The site on DndE, a bacterial DNA sulfur modification protein, poses a problem of nonpolar fit. Its helices present aliphatic and aromatic side chains, interspersed with arginines and bordered by loops, and a binder must cover this uneven surface without crowding it or burying unpaired polar groups. The binder here is a nanobody, numbered sequentially along its chain, as is the target. Every structure and every verdict on binding comes from computation rather than experiment.

Target sequence: MIGAPVETVRVNELGKRHLSTLKRRTGIKNWNVICRWALCLSLADPSRPPVIDKGNWSNVEMSWSTFAGQYRELYALVLQARCQQDGFEGGQEVLAEQFRLHLHRGLTNLVSREETRDLKGFLGLVAS

Starting nanobody: EVQLVESGGGLVQAGGSLRLSCVASGITLEKHLMAWYRQPPGNERDWVATILGGLTAYADSVKGRFTVSRDNAKNTLYLQMNSLEPEDTATYYCWDFLREIWGQGTLVTVSS

Folding the sequences together gives this model.
């Protein structure tokens, strides 16, 4: 049984700007939907995510349960598998840190893609 | 339009093997969080395996017996099932977590 990597999902101010831009472009109203896509995009990228600014957290936050919905354990399991693939020890602090790095890289990558200019593009994000 | 179509189910004897396929159209599976679920007769759908990029995870009941994989050129998700048991009898579905869409399912029956 693997628990949530974080109790509260938070983004820094840059992450908030990316979320706001993506919400405006796509009309998607729920932050958790955008954040799920962001996390998955980053986890699927084999490179390690860069560091983020930890001193500038925004007011955007949600519980792990709100982020993951009915698949709380599955998102946590996939993150743990990524950490193992990268050679990290599976402590709670490592999982929390990697979650934050992947979430923020994912938001940056989403906002920079042409496919996220509107809802149709976003929903077809990985269509060739 | 996005579609997921499972195939490869059938009747197999206990101890046997079977390979399921899930062909996707309208999305590129490579970057989607995908899973196999199964619904035993008269029961709810249970998680079996998940794949995202090169990452995989399995339910304890299938570890070591089932393998999930993906062929990006064919845009197809696979579930290789070995050492099948009567308890594996179920309709198997593929699921896309990001688009929240199910396939129609393929029935696997394992006889004793």
């Amino acid at each position: 049984m693997i628990g949530a990597p974080v109790e509260t999902v938070r983004v820094n101010e840059l992450g908030k700007r990316h979320l706001s831009t993506l919400k405006r472009r796509t009309g998607i109203k729920n932050w958790n939907v955008i954040c799920r896509w962001a996390l998955c995009l980053s986890l699927a990228d084999p490179s390690r995510p860069p560091v983020i600014d930890k001193g500038n957290w925004s007011n955007v936050e949600m519980s792990w349960s709100t982020f993951a919905g009915q698949y709380r354990e599955l998102y946590a399991l996939v993150l743990q598998a990524r950490c193992q693939q990268d050679g990290f020890e599976g402590g709670q602090e490592v999982l929390a840190e990697q979650f934050r790095l992947h979430l923020h890289r994912g938001l940056t990558n989403l906002v920079s893609r042409e496919e996220t200019r509107d809802l149709k593009g976003f929903l077809g994000l990985v269509a060739s | 339009e996005v579609q997921l179509v499972e195939s490869g189910g059938g009747l197999v004897q206990a101890g046997g093997s079977l390979r399921l396929s899930c062909v996707a159209s309208g999305i590129t599976l490579e970057k989607h969080l995908m899973a196999w679920y199964r619904q035993p007769p008269g029961n709810e759908r249970d998680w079996v395996a998940t794949i995202l990029g090169g990452l995989t995870a399995y339910a304890d009941s299938v570890k070591g017996r089932f393998t999930v994989s993906r062929d990006n050129a064919k845009n197809t998700l696979y579930l290789q099932m070995n050492s099948l048991e009567p308890e594996d009898t179920a309709t198997y579905y593929c699921w896309d977590f990001l688009r929240e869409i199910w396939g129609q399912g393929t029935l696997v029956t394992v006889s004793s």

Each variant is made from, and compared with, the best design so far, initially this starting sequence. All changes are in the binder.

All told, the T28→P/L52→F/L98→M variant is predicted to bind far more weakly. Originally, T28 in CDR1 grazes the target's C-terminus, L52 in CDR2 rests against target C40, L43, A44 and V78, and L98 in CDR3 meets target R36, W37 and C40. The variant has no reliable binding pose, and the three changes cannot be separated.

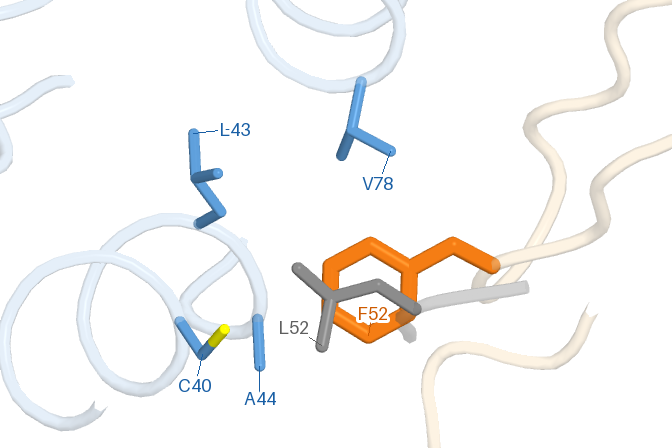
L52→F beside target C40, L43, A44 and V78, with the old side chain gray, the new one orange and target residues blue. Dashes in these pictures mark polar contacts in a single prediction; only those that persist from model to model count as bonds in the text.

Predicted affinity after L55→W is sharply reduced. This CDR2 leucine lies against target L43, R82 and Q85. With tryptophan the complex has no convincing arrangement, perhaps because the indole is too large for the space.

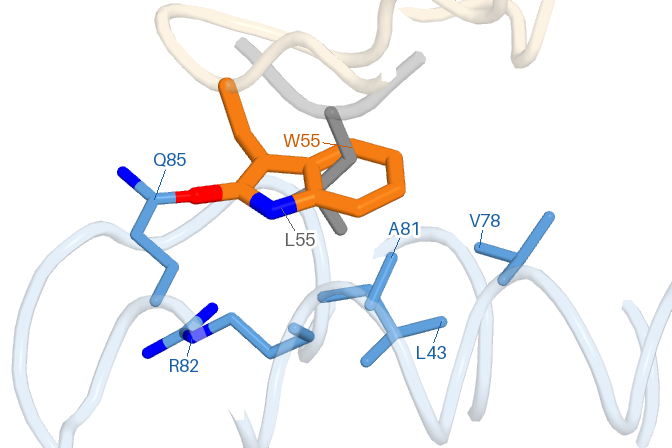
L55→W with target L43, V78, A81, R82 and Q85.

G53→K greatly weakens modelled binding. The glycine, also in CDR2, just brushes target A44, and the variant finds no dependable pose. A side chain here may crowd the helix or disfavor a backbone shape that glycine allows.

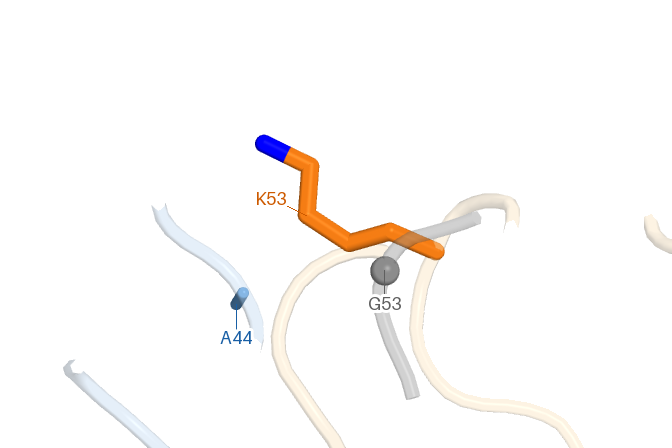
G53→K next to target A44.

In the L55→G variant, the binder's computed hold is much weaker. Glycine removes the side chain that meets target L43, R82 and Q85, and no clear pose emerges. Emptying this position appears as harmful as overfilling it.

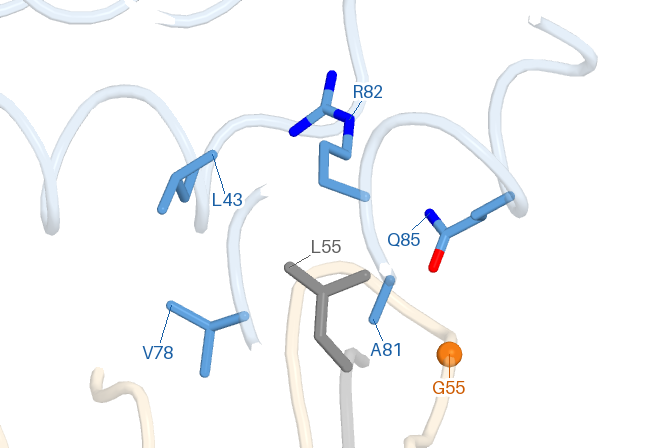
L55→G among target L43, V78, A81, R82 and Q85.

The G26→P/T28→I/L98→W variant looks, in the model, like a worse binder. In CDR1, proline gives up a faint contact with target A127, while I28 only skims the C-terminus, as threonine did. W98 keeps target W37 and C40 but trades R36 for V126. That shift may matter, although it is not isolated.

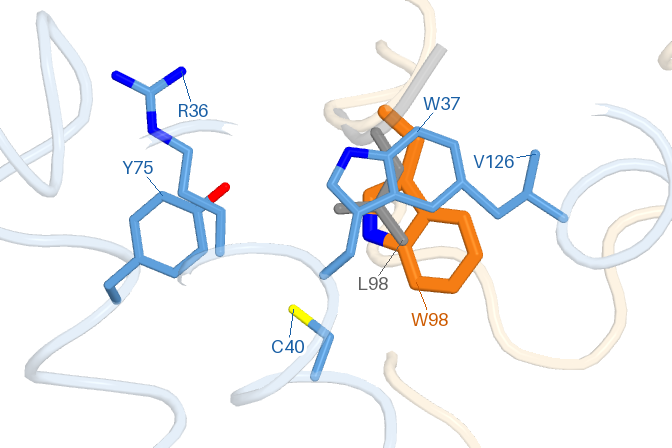
L98→W with target R36, W37, C40, Y75 and V126.

With L55→D/F97→W/R99→K, the predicted hold loosens greatly. In CDR3, F97 originally lies against target Y71 and L74, and R99 against target W37. No trustworthy pose remains. A carboxylate beside target L43 is a plausible liability, but either CDR3 change could contribute.

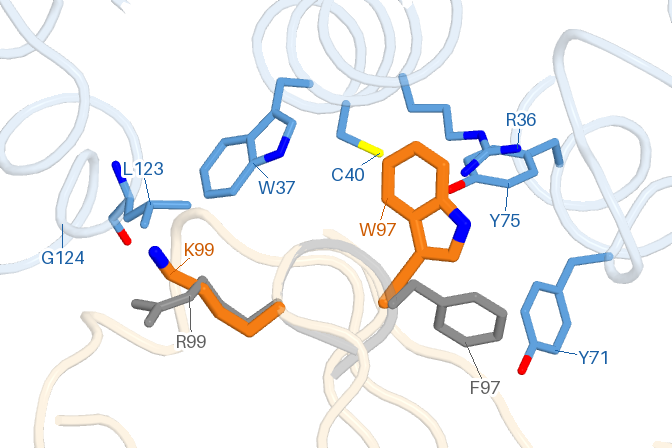
F97→W and R99→K, laid onto the earlier design's pose, near target R36, W37, C40, Y71 and Y75.

Overall, the L55→P variant is expected to bind much more weakly. It too lacks a credible pose. Proline is nonpolar, but it probably cannot match leucine's reach toward target L43, R82 and Q85, and it constrains the loop.

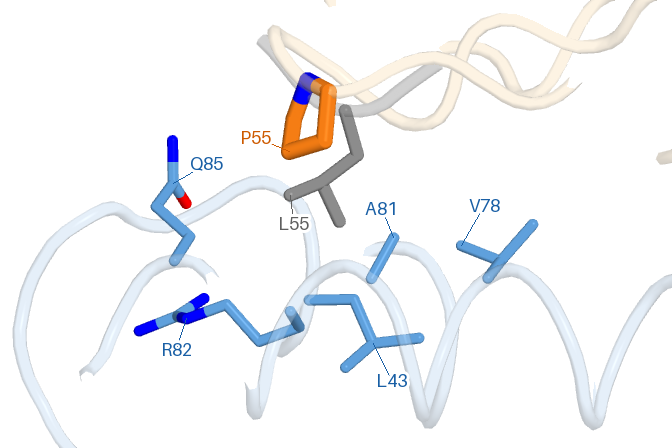
L55→P, laid onto the earlier design's pose, with target L43, V78, A81, R82 and Q85.

Modelled affinity after T28→I/K31→L/L55→I is improved. I28 now settles against target V126. In CDR1, L31 retains lysine's light contact with target C40 and L41 and also brushes V126. I55 keeps target L43 and R82 and exchanges Q85 for V78 and A81, while the backbone of binder G54 gains a hydrogen bond to target Q85. Better nonpolar fit is a reasonable explanation, though no single change can be credited. All three are carried forward.

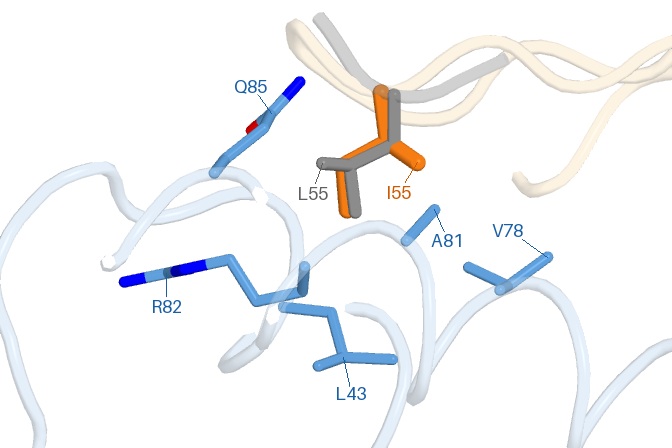
L55→I beside target L43, V78, A81, R82 and Q85.

G26→N leaves predicted binding essentially unchanged. A glancing contact with target A127 gives way to an equally slight one with L123, suggesting that this peripheral position contributes little. Glycine stays.

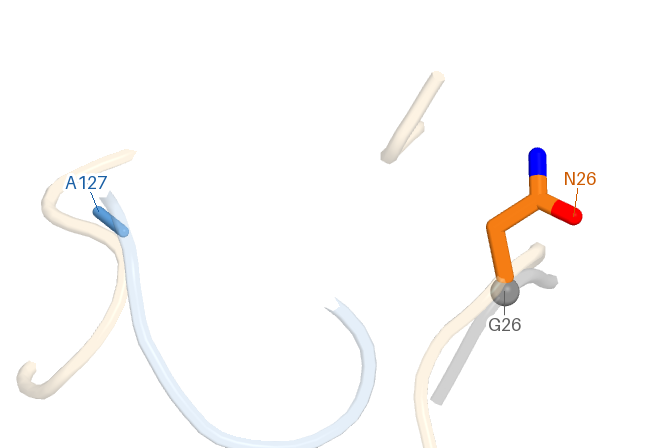
G26→N near target A127.

In the I28→R/G53→K/R99→G variant, the modelled hold is far weaker. R28 leaves target V126 to hydrogen-bond with the backbone of S128, and K53 presses against target A44. G99 loses arginine's contacts with target W37 and L123, including a hydrogen bond to the L123 backbone. Binder I27 and Y37 gain contacts with target V126 and Y71, respectively, apparently without compensating. G53→K was damaging alone and may account for much of the decline.

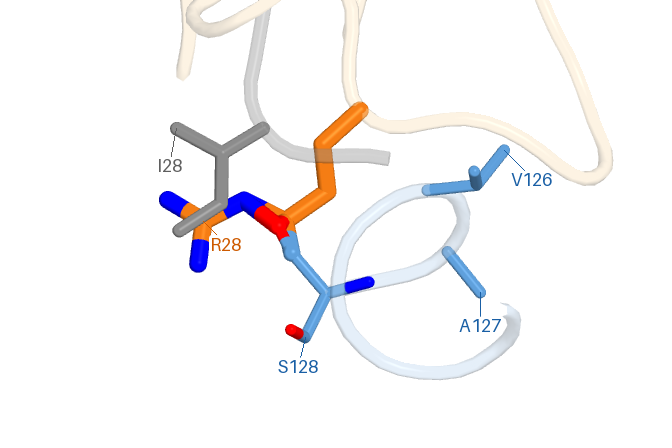
I28→R with target V126, A127 and S128.

The L52→Y variant is computed to be a much worse binder than the best design so far. Leucine fits among target C40, L43, A44 and V78, whereas tyrosine yields no reliable pose. Its rigid ring is probably too bulky for this spot.

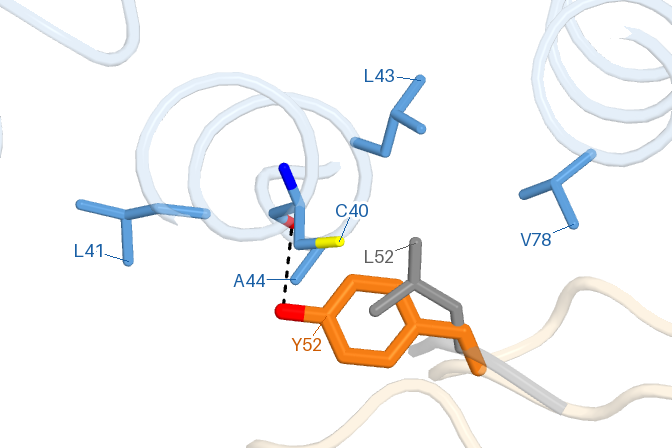
L52→Y among target C40, L41, L43, A44 and V78.

With I55→A, the expected hold loosens markedly. Alanine still meets target A81 and R82 but no longer reaches L43 or V78. Binder L52 also loses target A44, and binder A57 loses target L77, suggesting that a full-sized aliphatic residue at 55 helps seat the whole loop.

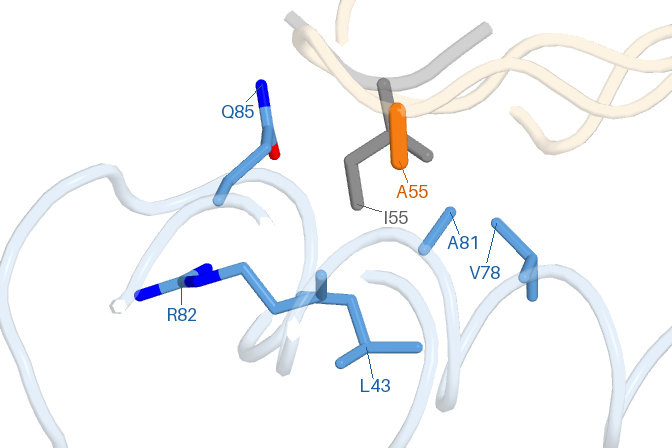
I55→A with target L43, V78, A81, R82 and Q85.

On balance, the A57→V variant is predicted to bind more strongly. Both residues at this CDR2 position contact target L77, and valine's extra methyl groups may cover it more fully. The contacts alone do not explain the gain, since binder L52 loses target V78 and binder I55 loses target A81. V57 is carried forward.

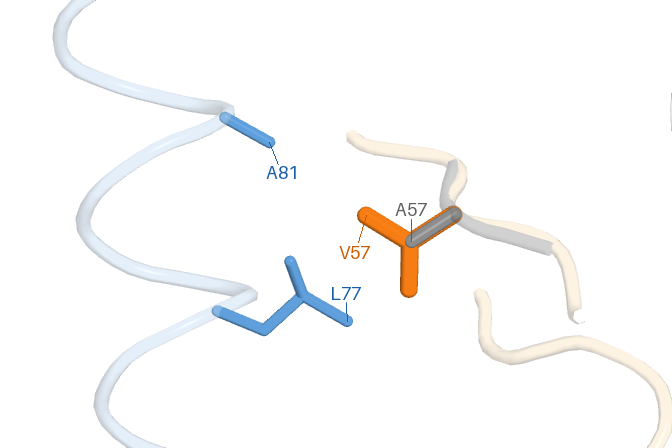
A57→V beside target L77 and A81.

Computed affinity after E100→K is about the same. This CDR3 glutamate forms a salt bridge with target R36 in the starting design but has no persistent contact in the best design so far. Lysine brings a like charge near that arginine at no evident cost, perhaps because it can turn toward solvent. Glutamate is retained.

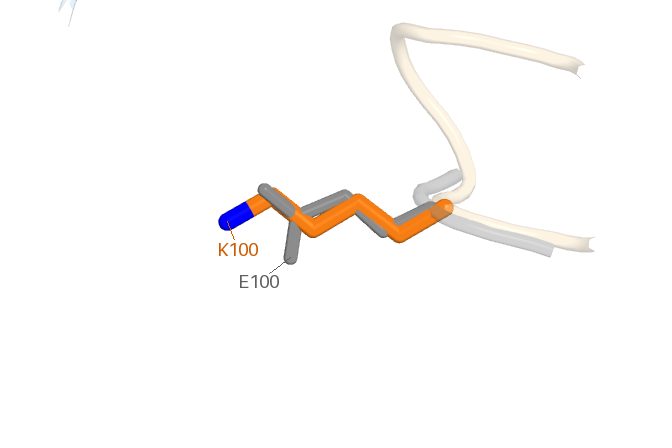
E100→K, with no target residue close enough to be drawn.

L33→N severely weakens predicted binding. The CDR1 leucine touches target C40 and Y75, while asparagine keeps only C40. Binder L52 regains target V78 but loses A44, binder H32 leaves target W37, and the hydrogen bond from binder G54 to target Q85 disappears. A polar amide seems a poor substitute for leucine's close nonpolar fit.

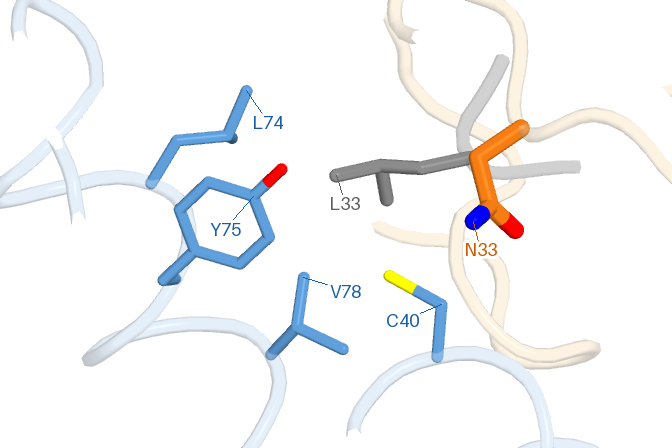
L33→N with target C40, L74, Y75 and V78.

In the F97→Y/L98→T/R99→P variant, the computed hold is weaker. Y97 keeps target Y71, exchanges L74 for Y75 and hydrogen-bonds to the backbone of A68. The smaller T98 retains only target W37, losing R36 and C40, and P99 no longer engages W37. The lost packing plausibly outweighs the new hydrogen bond, though the individual effects are unknown.

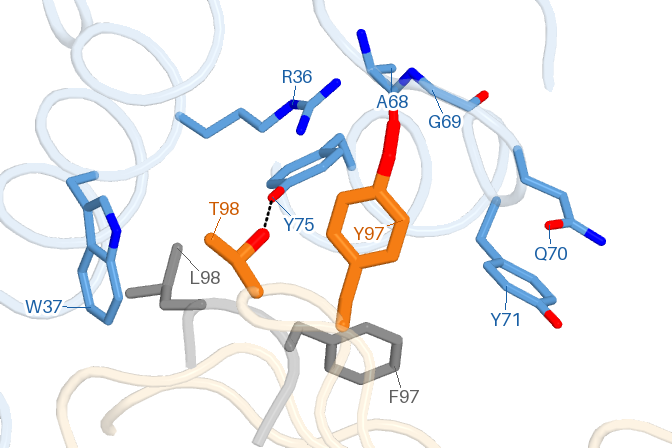
F97→Y and L98→T near target R36, W37, A68, Y71 and Y75.

The I28→T/L33→F/G53→N variant looks like a far worse binder in the prediction. T28 trades packing against target V126 and A127 for a hydrogen bond between its backbone and that of target G124. F33 adds target V78 to C40 and Y75, and N53 contacts target A44 and hydrogen-bonds to its backbone. Meanwhile, binder H32, T50 and I55 lose target W37, L74 and L43, respectively. Added bulk at 33 or 53 may displace the surrounding interface.

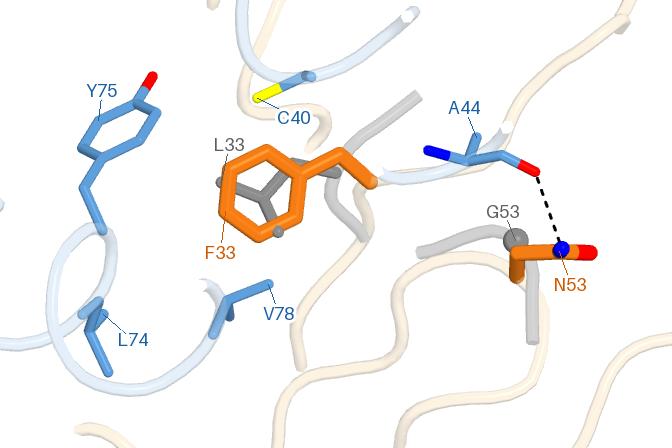
L33→F and G53→N with target C40, A44, L74, Y75 and V78.

With L52→F alone, the modelled hold loosens drastically. The ring keeps target L43 but abandons C40 and A44 for V78, A81 and R82. Binder I55, F97 and R99 pick up target Q85, Y75 and V126, respectively, while binder H32, L33 and T50 lose target W37, Y75 and L74. As with tyrosine, an aromatic ring seems not to fit leucine's place.

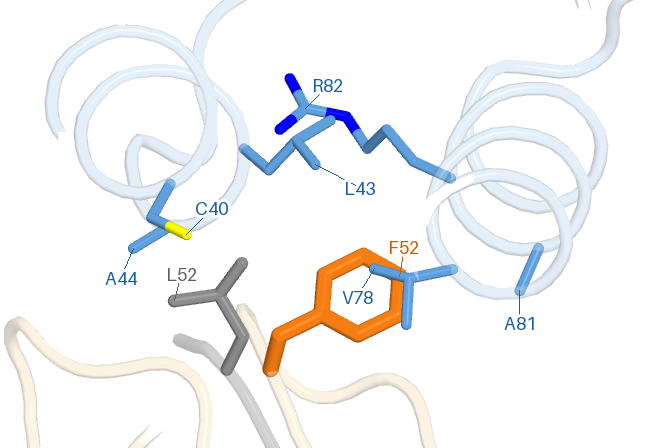
L52→F among target C40, L43, A44, V78, A81 and R82.

The best design overall carries T28→I/K31→L/L55→I/A57→V. It is predicted to bind far better than the starting nanobody, and its interface is modelled with confidence.

Final nanobody: EVQLVESGGGLVQAGGSLRLSCVASGIILELHLMAWYRQPPGNERDWVATILGGITVYADSVKGRFTVSRDNAKNTLYLQMNSLEPEDTATYYCWDFLREIWGQGTLVTVSS

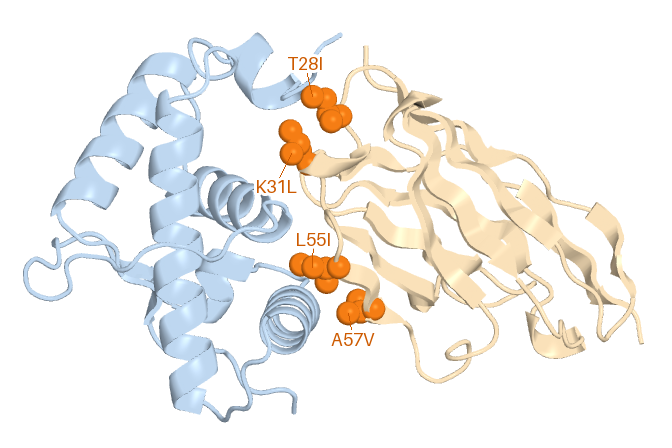
The whole final complex, with the target pale blue, the binder pale orange and side chains that differ from the start as orange spheres.

For this target, the predictions favor closely sized aliphatic side chains against the helices. The binder's CDR2 does best with leucine at 52 against target C40, L43 and A44, isoleucine or leucine at 55 against target L43 and R82, and valine at 57 against target L77. Glycine is preferred at 53, and the G54 backbone bonds to target Q85. In CDR1, L33 covers target C40 and Y75, and H32 meets target W37. I27 and I28 reach target V126, although I28 and L31 are supported only as part of a combined change.

Binder W47, T50 and F97 cover target L74, with F97 also meeting Y71, while binder L98 and R99 lie against target W37. Binder positions 26 and 100 each tolerate the one substitution tried alone. The predictions disfavor aromatic rings at 52, lysine at 53, a polar amide at 33, and tryptophan, proline or very small residues at 55. They also argue against giving up established nonpolar packing for a new hydrogen bond.